# A nanobody against a ChrR-like cupin, change by change

The starting design is a 120-residue nanobody that lays all three CDR loops against a bacterial ChrR-like cupin domain-containing protein. Every structure and every shift in binding described here is computed, not measured.

Target: MNTEAEVTHDREPEDGYWNPLAPESADRWHPVSGLEGRAEELTLHEDPALGTYTRLTRFLPGADTTEFGGKSHTYPEQVMILSGRLYDEAVGRWLTAGDYVARPPGQWHGPFRTETGCVVLEVSFPGRVR

Starting nanobody: QVQLVESGGALVQPGGSLRLSCAASGFTFSGYLMSWYRQAPGKEREWVAAISSVGGITSYEDSVKGRFTISRDDARNTVYLQMNSLKPEDTAVYYCARIYFTRFSDEDYWGQGTQVTVSS

The two are predicted to dock like this:
């Protein structure tokens, strides 16, 4: 008798802490749809009822999203650069670790590029109802 | 490139059950939240259920709670909607969607829809 168990992450501590940036978590990252080979992402938390999320995006070395242009969202998004450098053409400057923005709905950002890679934390809390 | 294809819609009597399926391709399915929506004739499309890519967390619109169950099979790139205790007001075209996860694309992704009709 052997139950087919779904493959789980490498060991997660019972206290709930884990390191998405560790090599042991590498297989939990997936390509960003439409940006295969340029960006990867890993969702840390999401609540489907509220539309809230916490995600990491990793721009790979040499990534350039110019062909997709700039974007805006209908929902708010907060972003913090965790490591590396990212050029945001909408603001015309390079962002580095510690840089933070709270984008209201409709605020333009991108396209982006990086030479050596960049990891960003992205968070959205769209509202308290829906 | 991204494709979502629903199936399983049918005519069923009140109190009956149906299971809808949505086959996904063109993206890493296991990394994305998936949703079901429905649209009754003359009404706006409305959200029905969603399932997270993280831990299988589910959420449901109030009128279907306890009757509908969303699930996913990441190995088969498929999301399901099990509909029990069906009522005439559940009559609608049901759509599979990838909406809540759009960051670098302007487009939400929808399937073609599958018709569910609940009538005597």
């Amino acid at each position: 008798m052997n139950t087919e168990a779904e493959v789980t992450h490498d060991r997660e501590p019972e206290d709930g802490y884990w390191n998405p940036l560790a090599p042991e978590s590498a297989d939990r990252w997936h390509p960003v749809s439409g940006l295969e080979g340029r960006a990867e992402e890993l969702t840390l938390h999401e609540d489907p009822a509220l539309g809230t999320y916490t995600r990491l995006t990793r721009f790979l070395p040499g990534a350039d999203t110019t062909e997709f242009g700039g974007k805006s969202h209908t929902y708010p998004e907060q972003v913090m650069i965790l490591s590396g450098r990212l050029y945001d053409e909408a603001v015309g400057r390079w962002l580095t670790a510690g840089d933070y923005v709270a984008r209201p709905p409709g605020q333009w950002h991108g396209p982006f590029r990086t030479e050596t890679g960049c990891v960003v934390l992205e968070v959205s809390f769209p509202g308290r109802v829906r | 490139q991204v494709q979502l294809v629903e199936s399983g819609g049918a005519l069923v009597q009140p109190g009956g059950s149906l299971r809808l399926s949505c086959a996904a391709s063109g993206f890493t399915f296991s990394g994305y939240l998936m949703s079901w929506y429905r649209q009754a004739p003359g009404k706006e499309r409305e959200w029905v259920a969603a399932i997270s890519s993280v831990g299988g967390i589910t959420s449901y619109e109030d009128s279907v709670k306890g009757r509908f169950t969303i699930s996913r099979d990441d190995a088969r790139n498929t999301v399901y909607l099990q509909m029990n205790s069906l009522k005439p007001e559940d009559t609608a075209v049901y759509y599979c969607a990838r909406i809540y996860f759009t960051r670098f694309s302007d487009e939400d992704y929808w399937g073609q829809g599958t018709q569910v009709t609940v009538s005597s």

Numbering runs sequentially along each chain and follows no antibody scheme. In CDR1, T28, G31 and Y32 gather around the target's H30, while L33 joins CDR2 over the target's E46 and P48. In CDR3, R103 pairs with the target's E122, F104 lies against its L35, F59 and F112, and D106 pairs with its K71. Each mutant is made from and compared with the best design so far, which I call the reference.

## 1. R103F

As a variant of the starting design, R103F is predicted to be a stronger binder. The arginine has a salt bridge to the target's E122 and a hydrogen bond to T57, but sits near the positive R55. Phenylalanine nestles among the target's F59, V79, F112 and E122, with a backbone hydrogen bond to H73. Filling a largely hydrophobic pocket and relieving repulsion apparently outweigh the lost salt bridge. This becomes the reference.

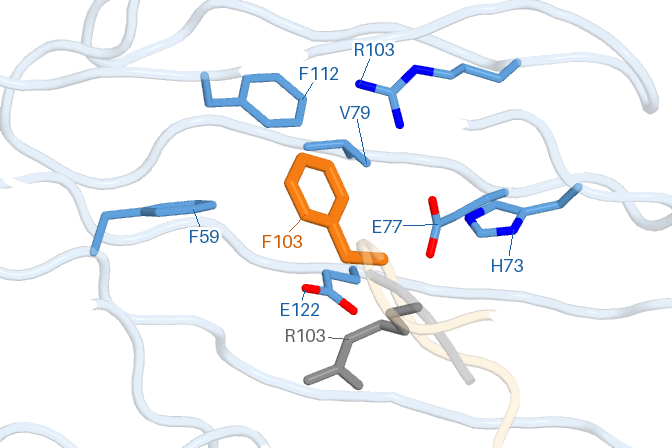
R103F, old side chain gray and new one orange, with the target's F59, H73, V79, F112 and E122 in blue. Only one of the repeated predictions is pictured each time, with dashes for its possible hydrogen bonds; the text goes by what most predictions agree on, which may be fewer bonds.

## 2. S59F

For S59F, the computation gives essentially unaltered binding. This CDR2 serine rests on the target's P48 and A49, whereas the ring rests on D47 and P48. Although the binder's D106 gains hydrogen bonds to the target's H73 and Y75, the exchange looks about even, and serine stays.

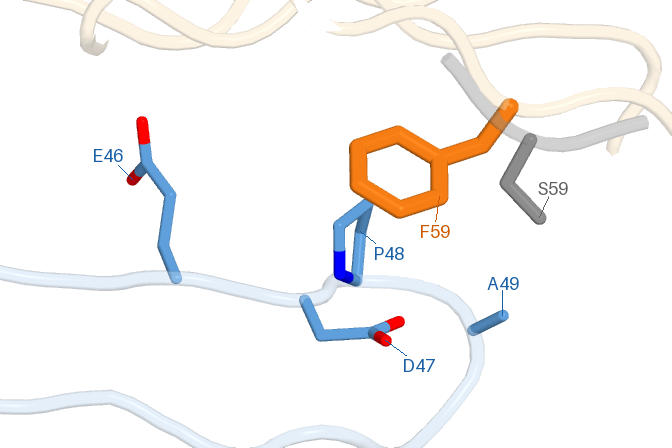
S59F beside the target's E46, D47, P48 and A49.

## 3. Y100E

Modelled in complex with the target, Y100E is seemingly a weaker binder. The CDR3 tyrosine hydrogen-bonds to the target's T43; glutamate gives that up and brings a negative charge close to E41, a likely source of repulsion. Farther off, the binder's S52 loses its hydrogen bond to the target's E46. Tyrosine is retained.

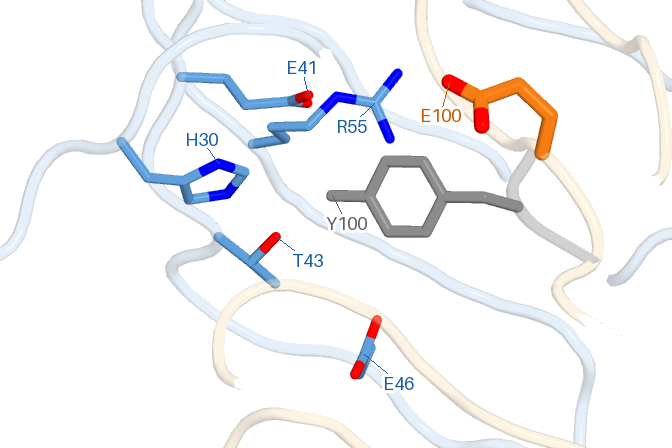
Y100E with the target's E41, T43 and R55.

## 4. F27K

The predicted outcome of F27K is a large loss of binding. The binder's F27 only grazes the target's S33, and the mutant cannot be placed reliably, so contacts do not explain this. A phenylalanine here often tucks inward to support CDR1, which lysine might do poorly. The change is dropped.

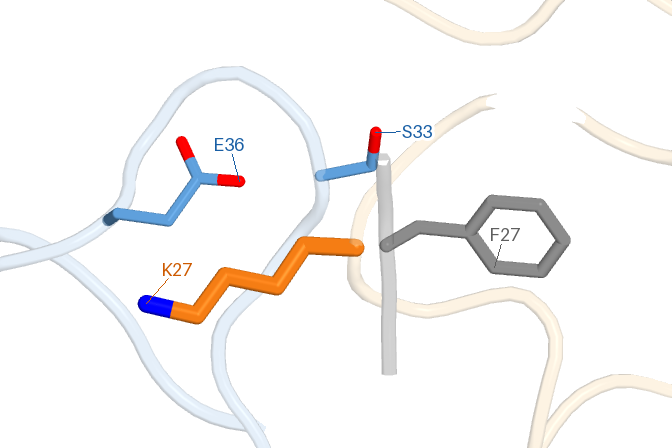
F27K near the target's S33 and E36.

## 5. G31D+S59D

It seems from the modelling that G31D+S59D binds far less strongly than the reference. Beforehand, the backbone of G31 hydrogen-bonds to the target's H30, and S59 lies on the target's P48 and A49; afterwards there is no dependable pose. Extra carboxylates may suit this rather acidic surface badly, but I cannot apportion the blame. Neither is kept.

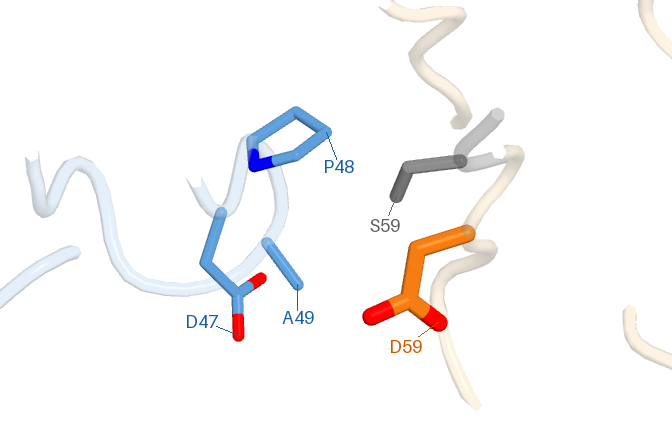
S59D beside the target's D47, P48 and A49.

## 6. L33R

Going by the prediction, L33R probably binds much less strongly. Leucine covers the target's E46 and P48, and arginine keeps the proline contact while forming a salt bridge with E46. But the nanobody shifts: its S52 loses the bond to E46, its S59 leaves P48, and its F104 leaves the target's F112. The longer side chain seems to cost more in fit than the salt bridge returns, so leucine stays.

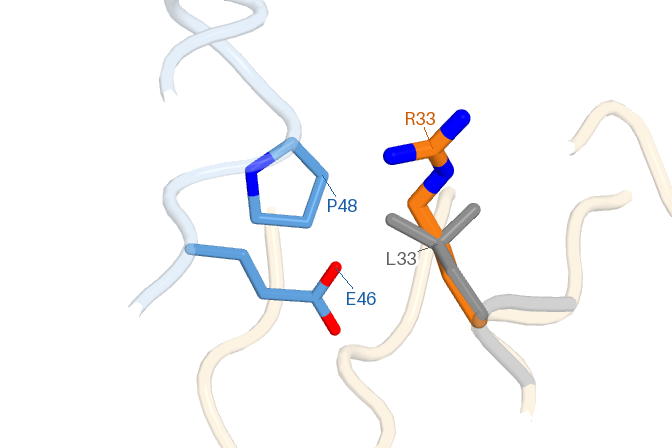
L33R with the target's E46 and P48.

## 7. F101Y

Set against the reference, F101Y is predicted to be about equally effective. Either ring at this CDR3 position leans on the target's Y75, and the backbone bond to its R55 persists. Contact with the target's R128 disappears and the hydroxyl finds no partner, with little apparent consequence. The reference stands.

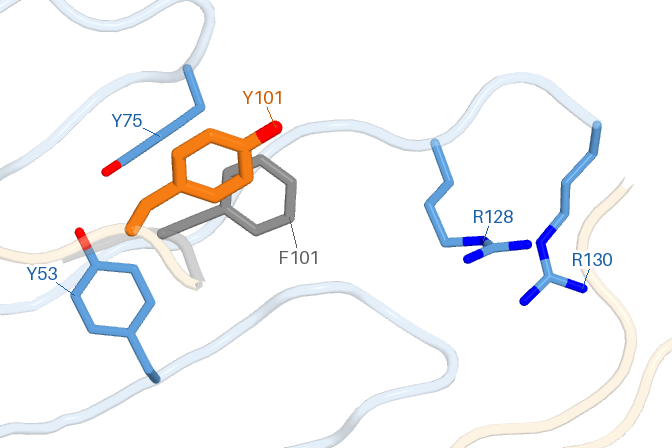
F101Y among the target's Y53, Y75, R128 and R130.

## 8. S59L

Computed binding for S59L is weaker. Leucine touches the target's P48 and A49 just as serine does, but the bond from the binder's S52 to the target's E46 goes. Since phenylalanine is tolerated, size alone cannot be the reason; perhaps the branched shape nudges CDR2. Serine remains.

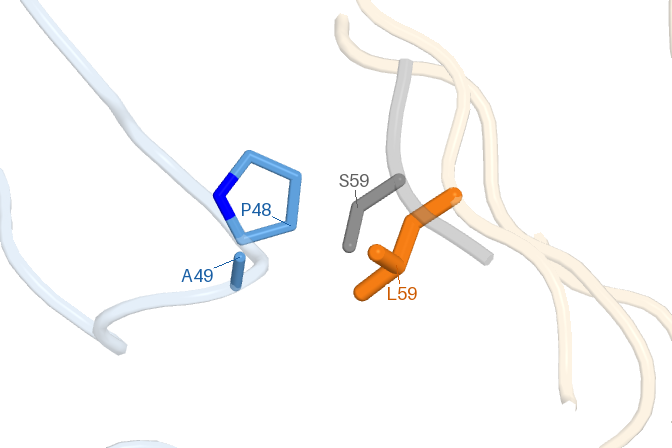
S59L against the target's P48 and A49.

## 9. V54R+T102K

In the modelled complex, V54R+T102K looks like a weaker binder. Position 54 trades packing against the target's T43 for a salt bridge to E12, with the target's positive R28 close by. Position 102 makes only glancing contacts as either threonine or lysine. The pose moves, S52 loses its hydrogen bond, and F104 lifts off the target's T65 and F112. Either change could be responsible, and both are discarded.

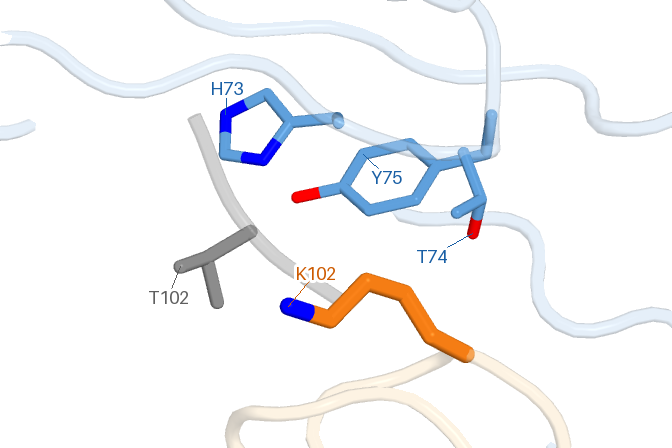
T102K, with the old binder laid onto the new pose, near the target's H73, T74 and Y75.

## 10. G31K

For engagement of the target, G31K brings a large predicted loss. Glycine meets the target's H30 through its backbone, and with lysine no convincing complex emerges. I suspect that this close approach, or the loop shape behind it, tolerates a side chain poorly. Glycine stays.

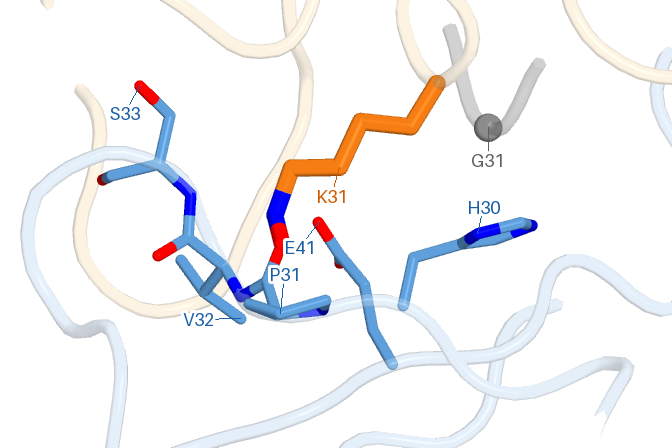
G31K with the target's H30, P31, V32 and S33.

## 11. T102S+D106S

The computation suggests that T102S+D106S binds more strongly than the reference. Where threonine merely skims the surface, S102 settles against the target's R55 and makes backbone hydrogen bonds to H73 and Y75. Position 106 stays marginal, brushing the target's K71 before and its S72 and H73 after. The binder's F101 gains the target's Y53, while F104 swaps the target's T65 and F112 for V32 and A39. Losing threonine's methyl may let the loop sit closer, though neither change is tested alone. Both are carried forward.

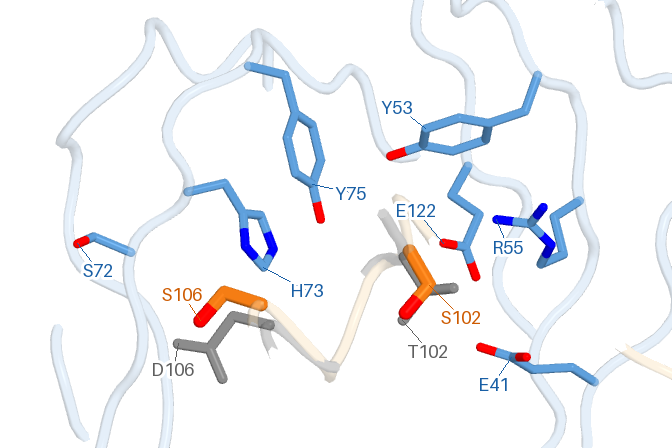
T102S+D106S with the target's R55, S72, H73 and Y75.

## 12. G31F

G31F is expected to bind far less strongly. The ring lies against the target's H30, but the backbone hydrogen bond is gone and the nanobody shifts. Its T28 leaves H30, and its Y32 and S52 lose their bonds to the target's S33 and E46, respectively. New contacts from the binder's W47 and Y100 do not compensate. As with lysine and the mutant containing aspartate, a need for glycine fits the result, and the change is dropped.

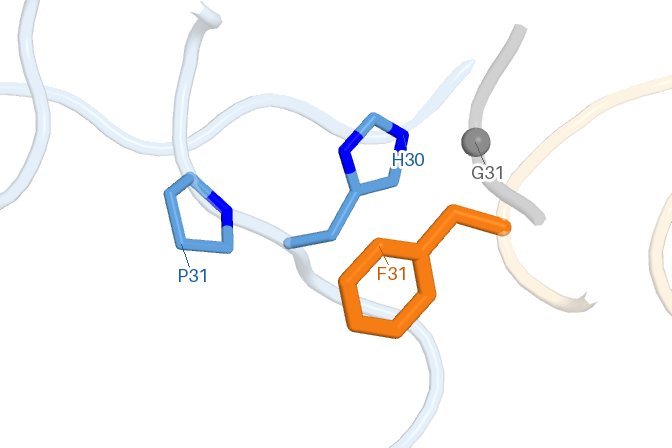
G31F beside the target's H30 and P31.

## 13. I57V

As a variant of the reference, I57V is predicted to bind about equally well. This CDR2 isoleucine only brushes the target's E46 and P48, and valine still brushes P48, so there seems little to lose. Isoleucine stays.

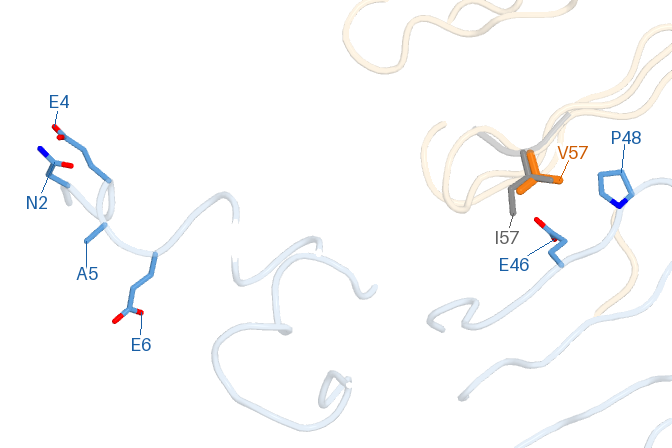
I57V near the target's E46, P48 and N-terminal residues.

## 14. Y100K+S106I

The computed result for Y100K+S106I is much weaker binding. In the current reference, Y100 hydrogen-bonds to the target's E41 and R55 and lies along R55. Lysine forms a salt bridge with E41 but brings its charge up to that arginine. Position 106 remains peripheral, now near the target's V32 and S33, while the binder's S52 bond and some F104 packing are lost. Repulsion is a plausible cause, though the isoleucine may contribute. Neither is kept.

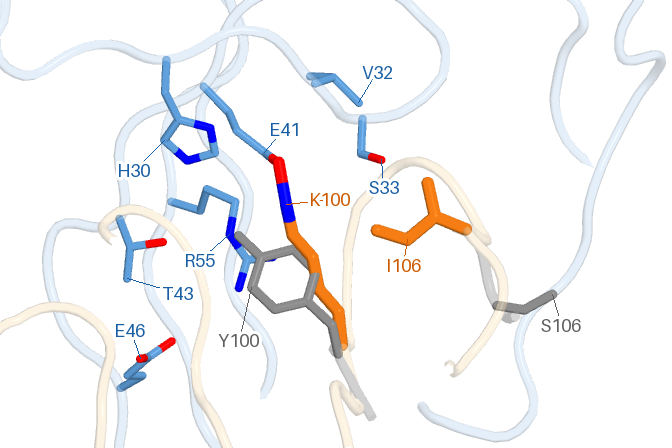
Y100K+S106I with the target's V32, S33, E41 and R55.

## 15. S52H+S102K

Modelled with the target, S52H+S102K appears to be a far weaker binder. Both serines sit close in, S52 on the target's E46 and S102 on its R55, H73 and Y75. Larger residues may not fit, but without a trustworthy pose or the separate changes, that is conjecture. Both serines remain.

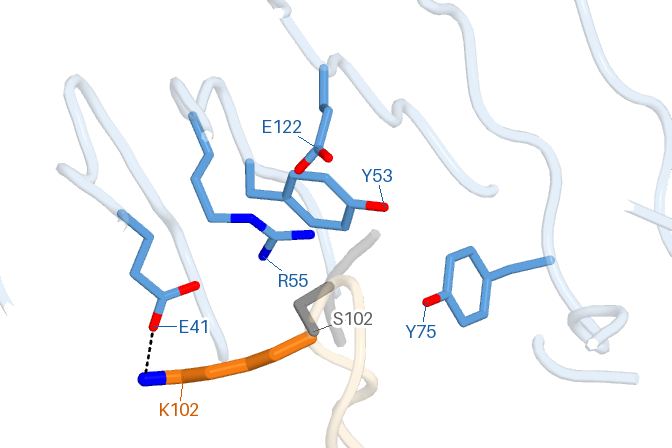
S102K among the target's E41, Y53, R55, Y75 and E122.

## 16. F101R

The predicted effect of F101R on binding is an improvement. Arginine preserves the packing against the target's Y53 and Y75 and the backbone bond to R55. Elsewhere, the binder's Y32, Y100 and F103 gain packing with the target's S33, E41 and V120, respectively, while F104 gives up the target's A39, T57 and F59. Cation–π attraction to the tyrosines could help, as could the resettled loop; the local contacts alone do not tell. This becomes the reference.

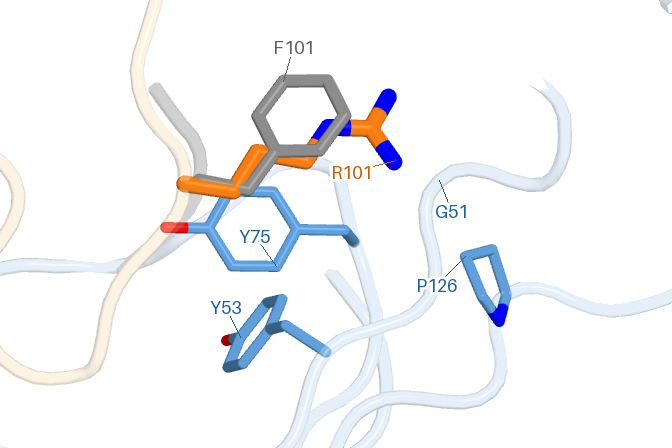
F101R with the target's G51, Y53, Y75 and P126.

## 17. S59F

On this background, S59F seems in the model to bind about as strongly as the reference. Again the ring exchanges the target's A49 for D47 and keeps P48, suggesting that the CDR3 changes matter little to this site. Serine stays.

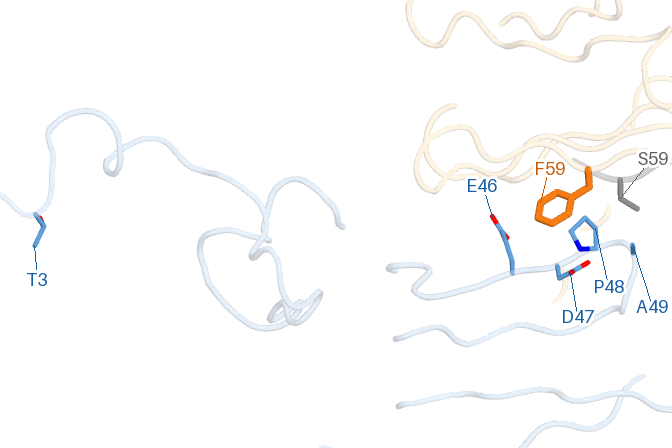
S59F near the target's T3, D47, P48 and A49.

## The resulting design

The best design overall is F101R+T102S+R103F+D106S. Its predicted binding is far better than that of the start, and its modelled interface carries moderate confidence.

Final nanobody: QVQLVESGGALVQPGGSLRLSCAASGFTFSGYLMSWYRQAPGKEREWVAAISSVGGITSYEDSVKGRFTISRDDARNTVYLQMNSLKPEDTAVYYCARIYRSFFSSEDYWGQGTQVTVSS

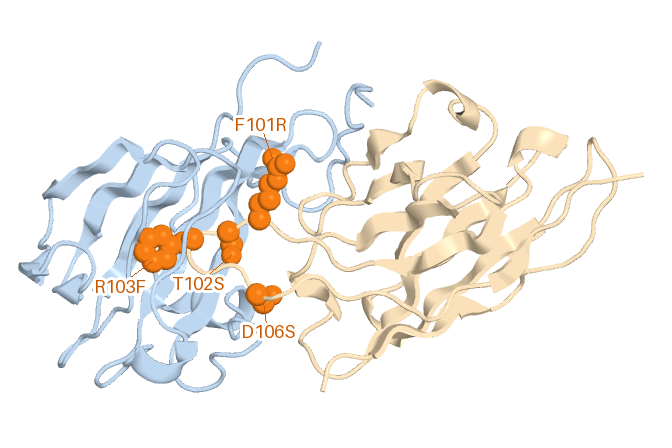
The whole final complex, target pale blue and nanobody pale orange, with side chains that differ from the start as orange spheres.

## What this target wants

The predictions favor a CDR3 that fits closely and avoids like charges. At binder position 103 they prefer phenylalanine to arginine, lodged among the target's F59, V79, F112 and V120. Position 101 accepts an aromatic ring but does better with arginine against the target's Y53 and Y75. Serine is favored at 102, with the caveat that it arrives together with serine at 106. At 100, a neutral tyrosine can bond to both of the target's oppositely charged E41 and R55, whereas either charge meets its like. The binder's F104 adds hydrophobic contact, though its partners vary.

In the other loops, the predictions favor keeping glycine at 31 against the target's H30, phenylalanine at 27, leucine at 33 and serine at 52. The bond from that serine to the target's E46 is lost in every mutant with weaker predicted binding and an interpretable pose. There is some latitude, without gain, for valine at 57 and phenylalanine at 59, though not for leucine at 59.

They argue against any of the tested side chains at 31, against charge at 100 and, less certainly, against bulk at 52 or 102. A new salt bridge is no assurance either: the mutants that gain one at 33, 54 or 100 all shed contacts elsewhere and are predicted to bind less well.